# A nanobody against a Blautia DUF5659 protein

The starting design was a nanobody (VHH) of 124 residues, set against a DUF5659 domain-containing protein from Blautia, of which the sequence here may be a single domain. All structures and outcomes below come from computational prediction rather than measurement, and real binding may differ.

Target sequence: MQKKFQKAGLIKMNDLKLNKELYKYEDIILVTKVFSHLALIEVEEDNNYWKCRFKNCRYNTEQTELEFENYLIDYINSKGRKNDHL

Starting nanobody: QVQLVESGGGLVQAGGSLTLSCVASGRTSDIIEMGWFRQAPGKEREFVAAIRVGFRLTNYADSVKGRFTISRDDAKNTVYLQMNSLKPEETAVYYCAAIGAENFGDWDEDYGYWGQGTQVTVSS

This is the structural model for those sequences.
């Protein structure tokens, strides 16, 4: 089966960094739940960033990070822009 | 509670192409992943390809990368497997399979729903 790629979480080299001025913690946590069956995502606070470490990815880790950030951006834009345009 | 029905199998010459379809029905809103498996006579069932519903995330067995493409039409609850440059050793029954949301959050997710299979025969 395809599960053997999930062990790559032990060799994960970098975190996804999200600027605190652009992204809110509550939105990040909501999206981590949407992604819960794709990866274990640990969110740490840094001075300027939310650091998201992706572990046990079911699919390619770099692709999963891209999908996460795209989903987060789309989520933020859809709730803010649609409300602003009403 | 999910039913999967494959179609598109048949006889094709080596080097040829075939498109398999799998239509899901029933509680399809609970499907989180769909995939294709195959089983040749006397061999164990093997993974071919998978797609995560709602994301641009796909996986392929190494033996089919670059030749096979999985895709999904969300509105029709249908997954497709485009198979190009087919080889005789790819003769098998191809099964559609799905993972339901009942395994939500489970990293060792097993495919709980299976189709009846469609025969693909690749002749020399």
């Amino acid at each position: 089966m395809q599960k053997k790629f999930q062990k790559a979480g032990l060799i994960k080299m970098n975190d996804l960094k999200l600027n605190k001025e652009l992204y809110k913690y509550e939105d990040i946590i909501l999206v981590t739940k949407v992604f819960s069956h794709l990866a274990l995502i640990e969110v740490e606070e840094d001075n300027n960033y939310w650091k998201c470490r992706f572990k046990n990815c079911r699919y390619n880790t770099e692709q999963t990070e891209l999908e996460f950030e795209n989903y987060l951006i789309d989520y933020i834009n859809s709730k803010g822009r649609k409300n602003d345009h009403l | 509670q999910v039913q999967l029905v494959e179609s598109g199998g048949g006889l094709v010459q080596a080097g040829g192409s075939l498109t398999l379809s799998c239509v899901a029905s029933g509680r399809t809103s609970d499907i989180i992943e769909m995939g294709w498996f195959r089983q040749a006579p006397g061999k164990e069932r093997e993974f071919v390809a998978a797609i995560r519903v709602g994301f641009r995330l796909t996986n392929y067995a190494d033996s089919v990368k670059g030749r096979f493409t999985i895709s999904r039409d969300d509105a029709k609850n249908t997954v497709y497997l485009q198979m190009n440059s087919l080889k005789p050793e790819e003769t098998a029954v191809y099964y559609c399979a799905a993972i339901g949301a009942e395994n939500f959050g489970d990293w060792d997710e097993d495919y709980g729903y299976w189709g009846q299979g469609t025969q693909v025969t690749v002749s020399s």

Residues are numbered sequentially along each chain, not by an antibody numbering scheme.

The nanobody sat across a site built from two helices and a loop. In CDR2, F55 lay against the target's F35, L38 and E67, while L57 rested among its L38, Y59, Q63 and E67. The nanobody's R52 and N59 also leaned on the target's Y59. In CDR1, E33 formed a salt bridge with the target's R58 and a hydrogen bond with its Y59, and I32 touched its H37. CDR3 placed F104 against H37, W107 along the target's S36 to A39, and E109 in a salt bridge with R58. The framework residue F37 touched the target's M1.

Each round mutated the best design so far, called the template, and was judged against it. Mutations always refer to the nanobody.

## CDR2 and CDR3 beside the target's Y59, F35 and H37

Round 1 made I51H in CDR2. Taken on its own, this mutation appeared to favor binding in the model. The isoleucine had only grazed the target's Y59, and the more polar histidine did the same. Elsewhere, the nanobody's W107 lost touch with the target's S36. These contacts did not explain the gain, but H51 entered the template.

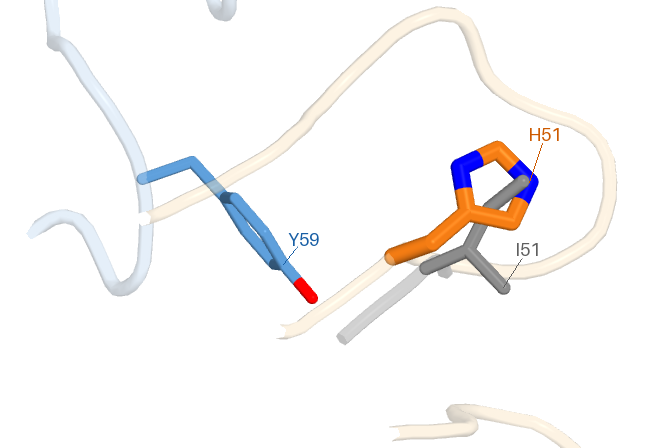
I51H beside the target's Y59, with the old side chain in gray, the new one in orange and target residues in blue. These views use one predicted model apiece and draw its polar contacts as dashes; the text goes by what most predictions agree on, which may be fewer bonds.

In round 2, F55I in CDR2 seemed to diminish predicted affinity. In the template, the phenyl ring spanned the target's F35, L38, E67 and Y71, whereas isoleucine reached only F35 and E67. Hydrogen bonds from the nanobody's R56 to the target's E67, and from N59 to the target's R58 backbone, also disappeared. A short, branched side chain probably could not cover this patch as a flat ring did, so F55 stayed.

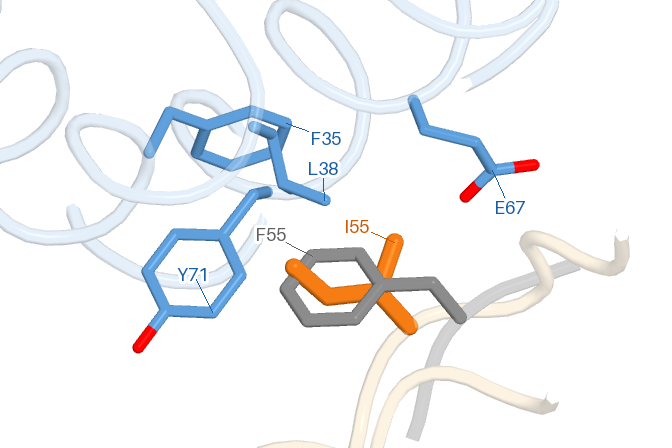
F55I with the target's F35, L38, E67 and Y71.

When F104T in CDR3 was modeled in round 3, the complex was stabilized. Phenylalanine had pressed against the target's H37, which the small, polar threonine hardly reached. The nanobody's T58 gained a backbone hydrogen bond to the target's Q63, while N59 lost its bond to the R58 backbone and W107 came away from H37 and L38. Removing the bulky ring may have let the loops settle differently, though the contacts offered no clear reason. T104 was carried forward.

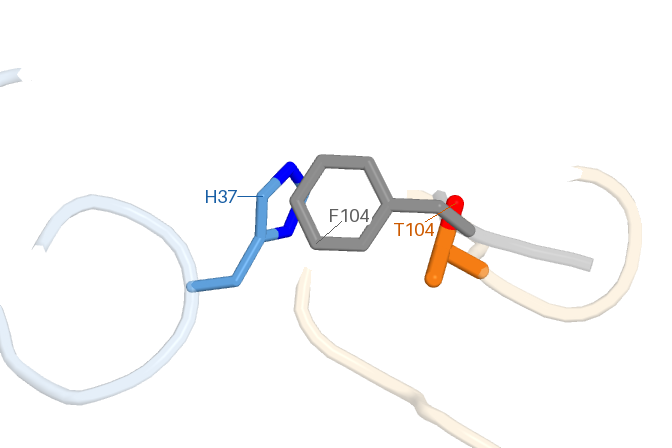
F104T next to the target's H37.

## The helical patch and the rim near R58

Round 4 assessed F55P in CDR2 together with Y111K in CDR3, and the variant was predicted to bind far less strongly than the template. No reliable pose emerged. F55 had been covering the target's V34, F35, L38, E67 and Y71, while Y111 had only brushed its R58. Proline removes the aromatic surface and constrains the backbone, and lysine could bring a positive charge near R58. Either might have hurt, and both were discarded.

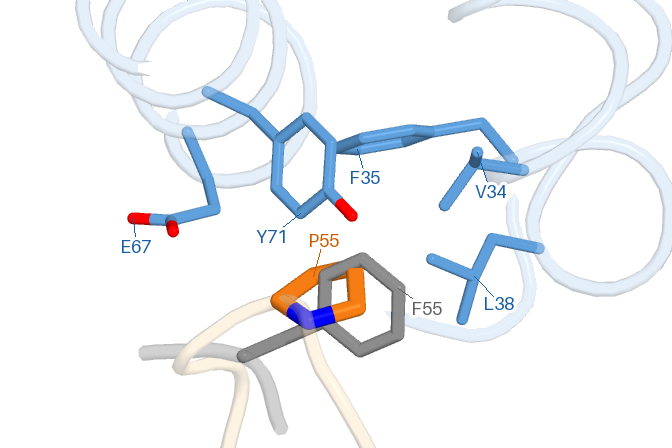
F55P with the target's V34, F35, L38, E67 and Y71.

Introduced into the template in round 5, Y111E produced a loss in predicted binding. A glutamate might seem a natural partner for the target's R58, which the tyrosine had skimmed, but it made no lasting contact and the pose shifted. The nanobody's E109 lost its salt bridge with R58, and T58 its bond to the target's Q63. New hydrogen bonds from N59 and G105 to R58, and contact between I32 and the target's H37, did not compensate. The tyrosine may have helped shape CDR3, and it was kept.

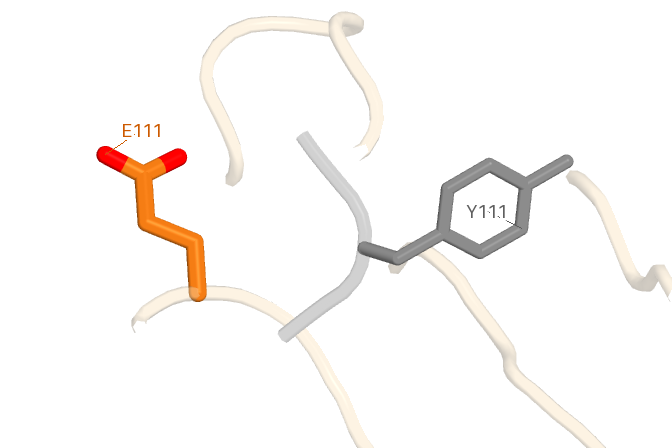
Y111E, with the old nanobody laid onto the new pose and no target residue close enough to be drawn.

Round 6 tested F55W, which on its own appeared to disfavor binding strongly in the prediction. Tryptophan still met the target's F35, E67 and Y71 but gave up V34 and L38. Since the smaller isoleucine had also lost L38, the patch seemed to select for shape, with extra hydrophobic bulk no substitute for fit. The template kept F55.

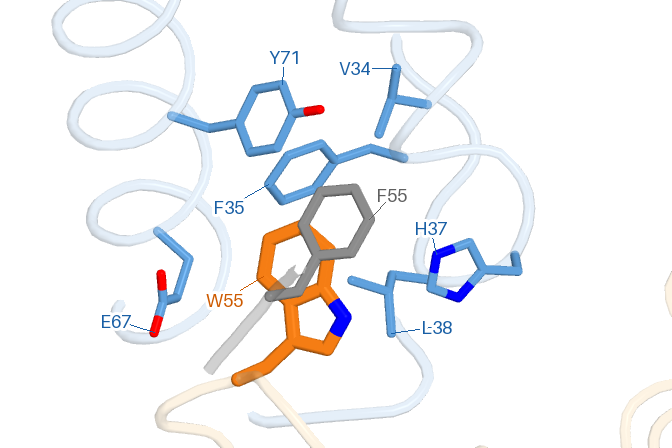
F55W with the target's V34, F35, H37, L38, E67 and Y71.

## The target's R58 and Y59 loop

In round 7, the CDR2 pair H51I and R52A seemed to leave predicted affinity intact. Position 51 grazed the target's Y59 as before. R52 had lain against L38 and Y59, with its positive charge close to that of the target's R58. Alanine lost L38 and removed that repulsion, yet kept the contact and backbone hydrogen bond with Y59. The nanobody's I32 gained contact with H37, and T58 lost its bond to Q63. Because H51I undid an earlier gain, a benefit from R52A could have been masked. The template was unchanged.

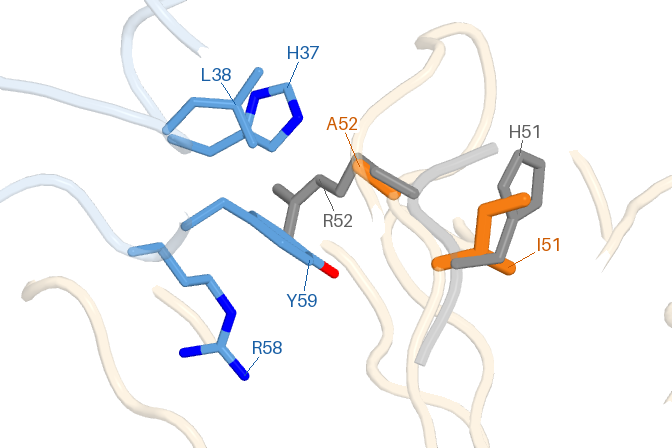
R52A and H51I with the target's H37, L38, R58 and Y59.

When E33W in CDR1 was modeled in round 8, the complex was greatly destabilized and had no dependable pose. The glutamate had paired with the charge of the target's R58, and had both touched and hydrogen-bonded to its Y59. Tryptophan is neutral and much larger, so it probably forfeited these polar interactions while crowding the loop. E33 remained.

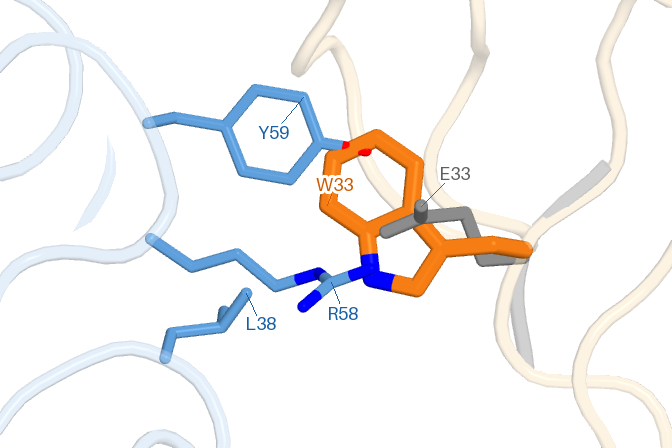
E33W, laid onto the earlier design's pose, with the target's L38, R58 and Y59.

Round 9 assessed R52A with D108N in CDR3, and this variant was predicted to bind more strongly than the template. Alanine again held on to the target's Y59 without placing a like charge by R58. Position 108 had no lasting target contact as either residue. The nanobody's E33 now also lay against R58, and I32 and F55 both reached H37, although the T58 bond to Q63 and the E109 salt bridge were lost. Relief of repulsion was a plausible contributor, but neither mutation was tested alone. Both joined the template.

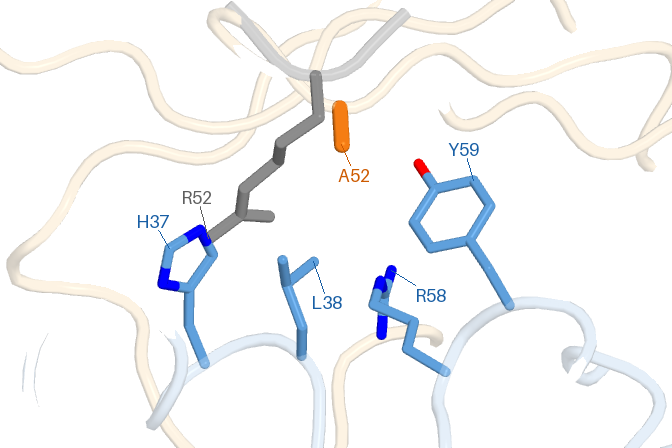
R52A with the target's H37, L38, R58 and Y59.

## The surface between the target's L38, Y59 and E67

Introduced into the new template in round 10, L57K in CDR2 produced a large loss in predicted binding. Leucine had nestled among the target's L38, Y59, Q63 and E67. Lysine might in principle have paired with E67, but no credible pose was found, perhaps because partly burying a charge cost too much. It was rejected.

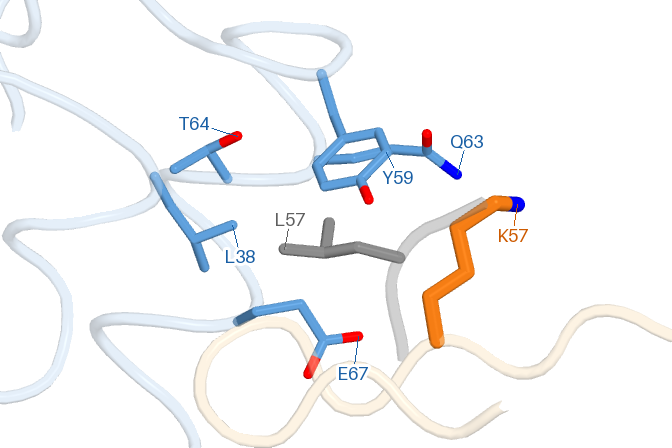
L57K with the target's L38, Y59, Q63, T64 and E67.

Round 11 brought the opposite charge, L57E, which by itself appeared to disfavor modeled binding sharply. Again the pose was unresolved. A carboxylate would be a poor match for the target's nonpolar L38 and could be repelled by its E67. With both charges faring badly, the loss of leucine's hydrophobic fit was the likelier common cause, and L57 stayed.

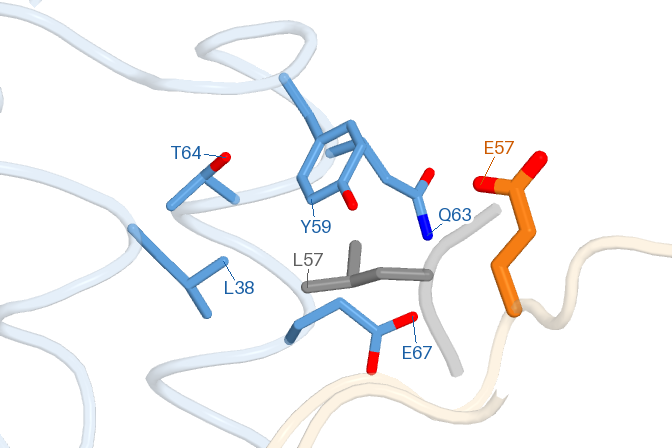
L57E with the target's L38, Y59, Q63, T64 and E67.

In round 12, A52S combined with N108D seemed to lower predicted affinity. Serine kept alanine's contact and backbone hydrogen bond with the target's Y59, and the restored aspartate in CDR3 stayed clear of the target. However, the nanobody's F55 lost V34 and H37, and R56 lost its backbone bond to E67. The added hydroxyl or the returning charge might have nudged the loops, but their effects could not be separated. A52 and N108 were retained.

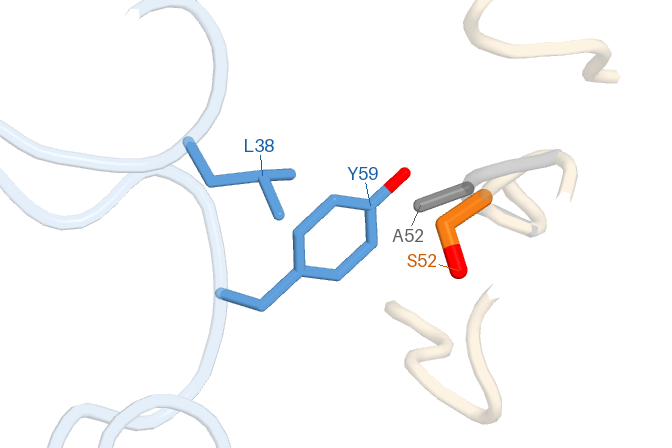
A52S with the target's L38 and Y59.

When L57H was modeled in round 13, the complex was severely destabilized, with no trustworthy pose to replace leucine's seat among the target's L38, Y59, Q63 and E67. Histidine is often uncharged, but it is flat and polar. This suggested that the site needed leucine's nonpolar character or shape as well as its neutrality, and the template kept L57.

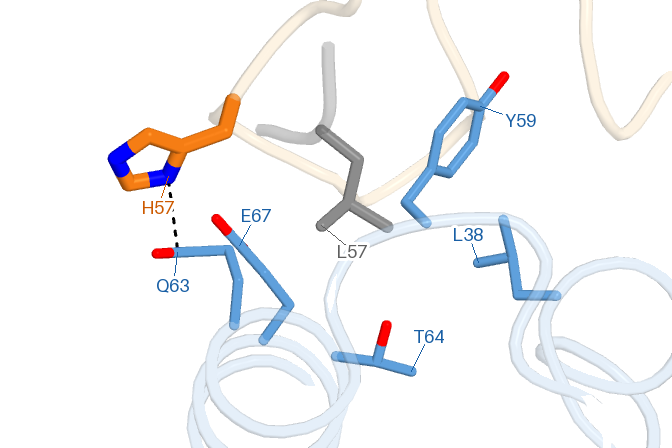
L57H with the target's L38, Y59, Q63, T64 and E67.

Round 14 assessed E33I in CDR1 with F55Y in CDR2, and the variant was expected to bind far more weakly than the template. Its pose could not be established. Isoleucine cannot reproduce the glutamate's salt bridge to the target's R58 or its hydrogen bond to Y59. Tyrosine adds a hydroxyl to a ring that had been fitted against the target's V34, F35, H37, L38, E67 and Y71. The loss could not be assigned to either mutation, and neither was kept.

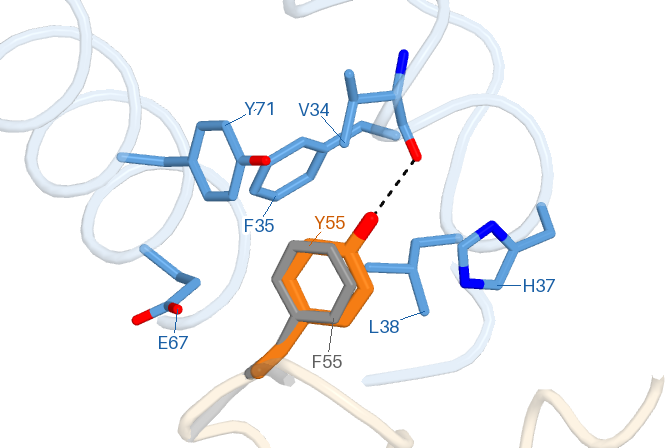
F55Y with the target's V34, F35, H37, L38, E67 and Y71.

## Around the target's H37

Introduced together in round 15, G54K in CDR2 and W107N in CDR3 produced no net change in predicted binding. Glycine had just skimmed the target's E67, and lysine found no stable partner. In this template, W107 lay against the target's H37, L38 and R58 and made a backbone hydrogen bond to R58, all of which asparagine gave up. The nanobody's F55 also lost V34 and H37. The contacts did not explain why so much could be shed, and the template stayed as it was.

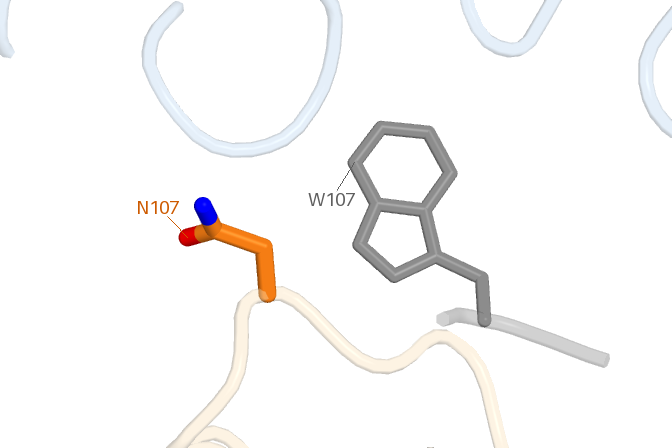
W107N, with the old nanobody laid onto the new pose and no target residue close enough to be drawn.

Round 16 made I32N in CDR1, which taken alone appeared to be binding-neutral in the model. Asparagine touched the target's H37 just as isoleucine had, although F55 again slipped from V34 and H37. This contact apparently did not require a hydrophobic side chain. With nothing gained, I32 was kept.

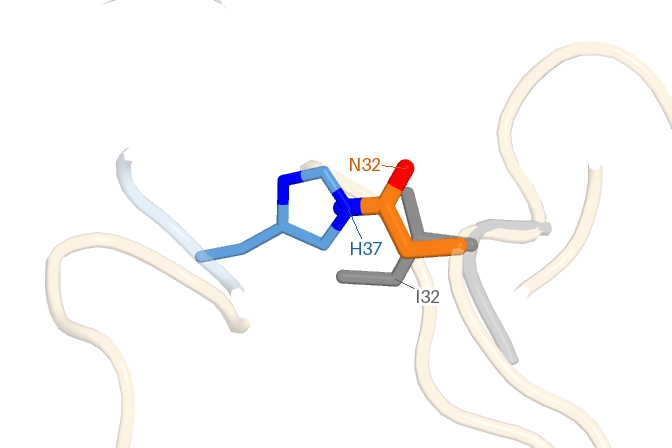
I32N beside the target's H37.

## The whole interface

The best design was the template from round 9, carrying I51H, R52A, F104T and D108N. It was predicted to bind far better than the starting nanobody, with a confidently modeled interface.

Final nanobody: QVQLVESGGGLVQAGGSLTLSCVASGRTSDIIEMGWFRQAPGKEREFVAAHAVGFRLTNYADSVKGRFTISRDDAKNTVYLQMNSLKPEETAVYYCAAIGAENTGDWNEDYGYWGQGTQVTVSS

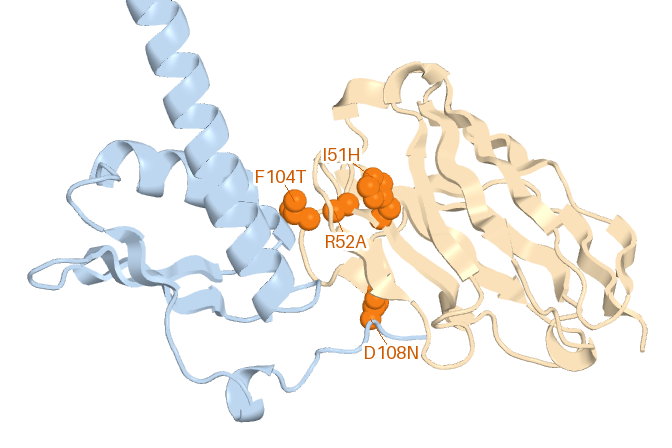
The whole final complex, with the target in pale blue, the nanobody in pale orange and side chains that differ from the start as orange spheres.

The predictions favored an interface carried by the nanobody's E33, F55 and L57. Position 33 was best served by an acidic side chain pairing with the target's R58 and hydrogen-bonding to its Y59. Position 55 suited a phenyl ring spanning the target's F35, L38, E67 and Y71, and position 57 a nonpolar leucine among its L38, Y59, Q63 and E67. The nanobody's R56 and N59 added polar links to the target's E67 and R58 backbone, though neither was mutated.

Around this core, the models preferred histidine at 51, threonine at 104, tyrosine over glutamate at 111, and alanine at 52 in combination with asparagine at 108. Position 32 tolerated a polar residue, as did 54 and 107 when changed together. The predictions argued against charged or polar replacements for L57, a smaller or larger side chain in place of F55, and bulky hydrophobic residues where E33 met the target's R58.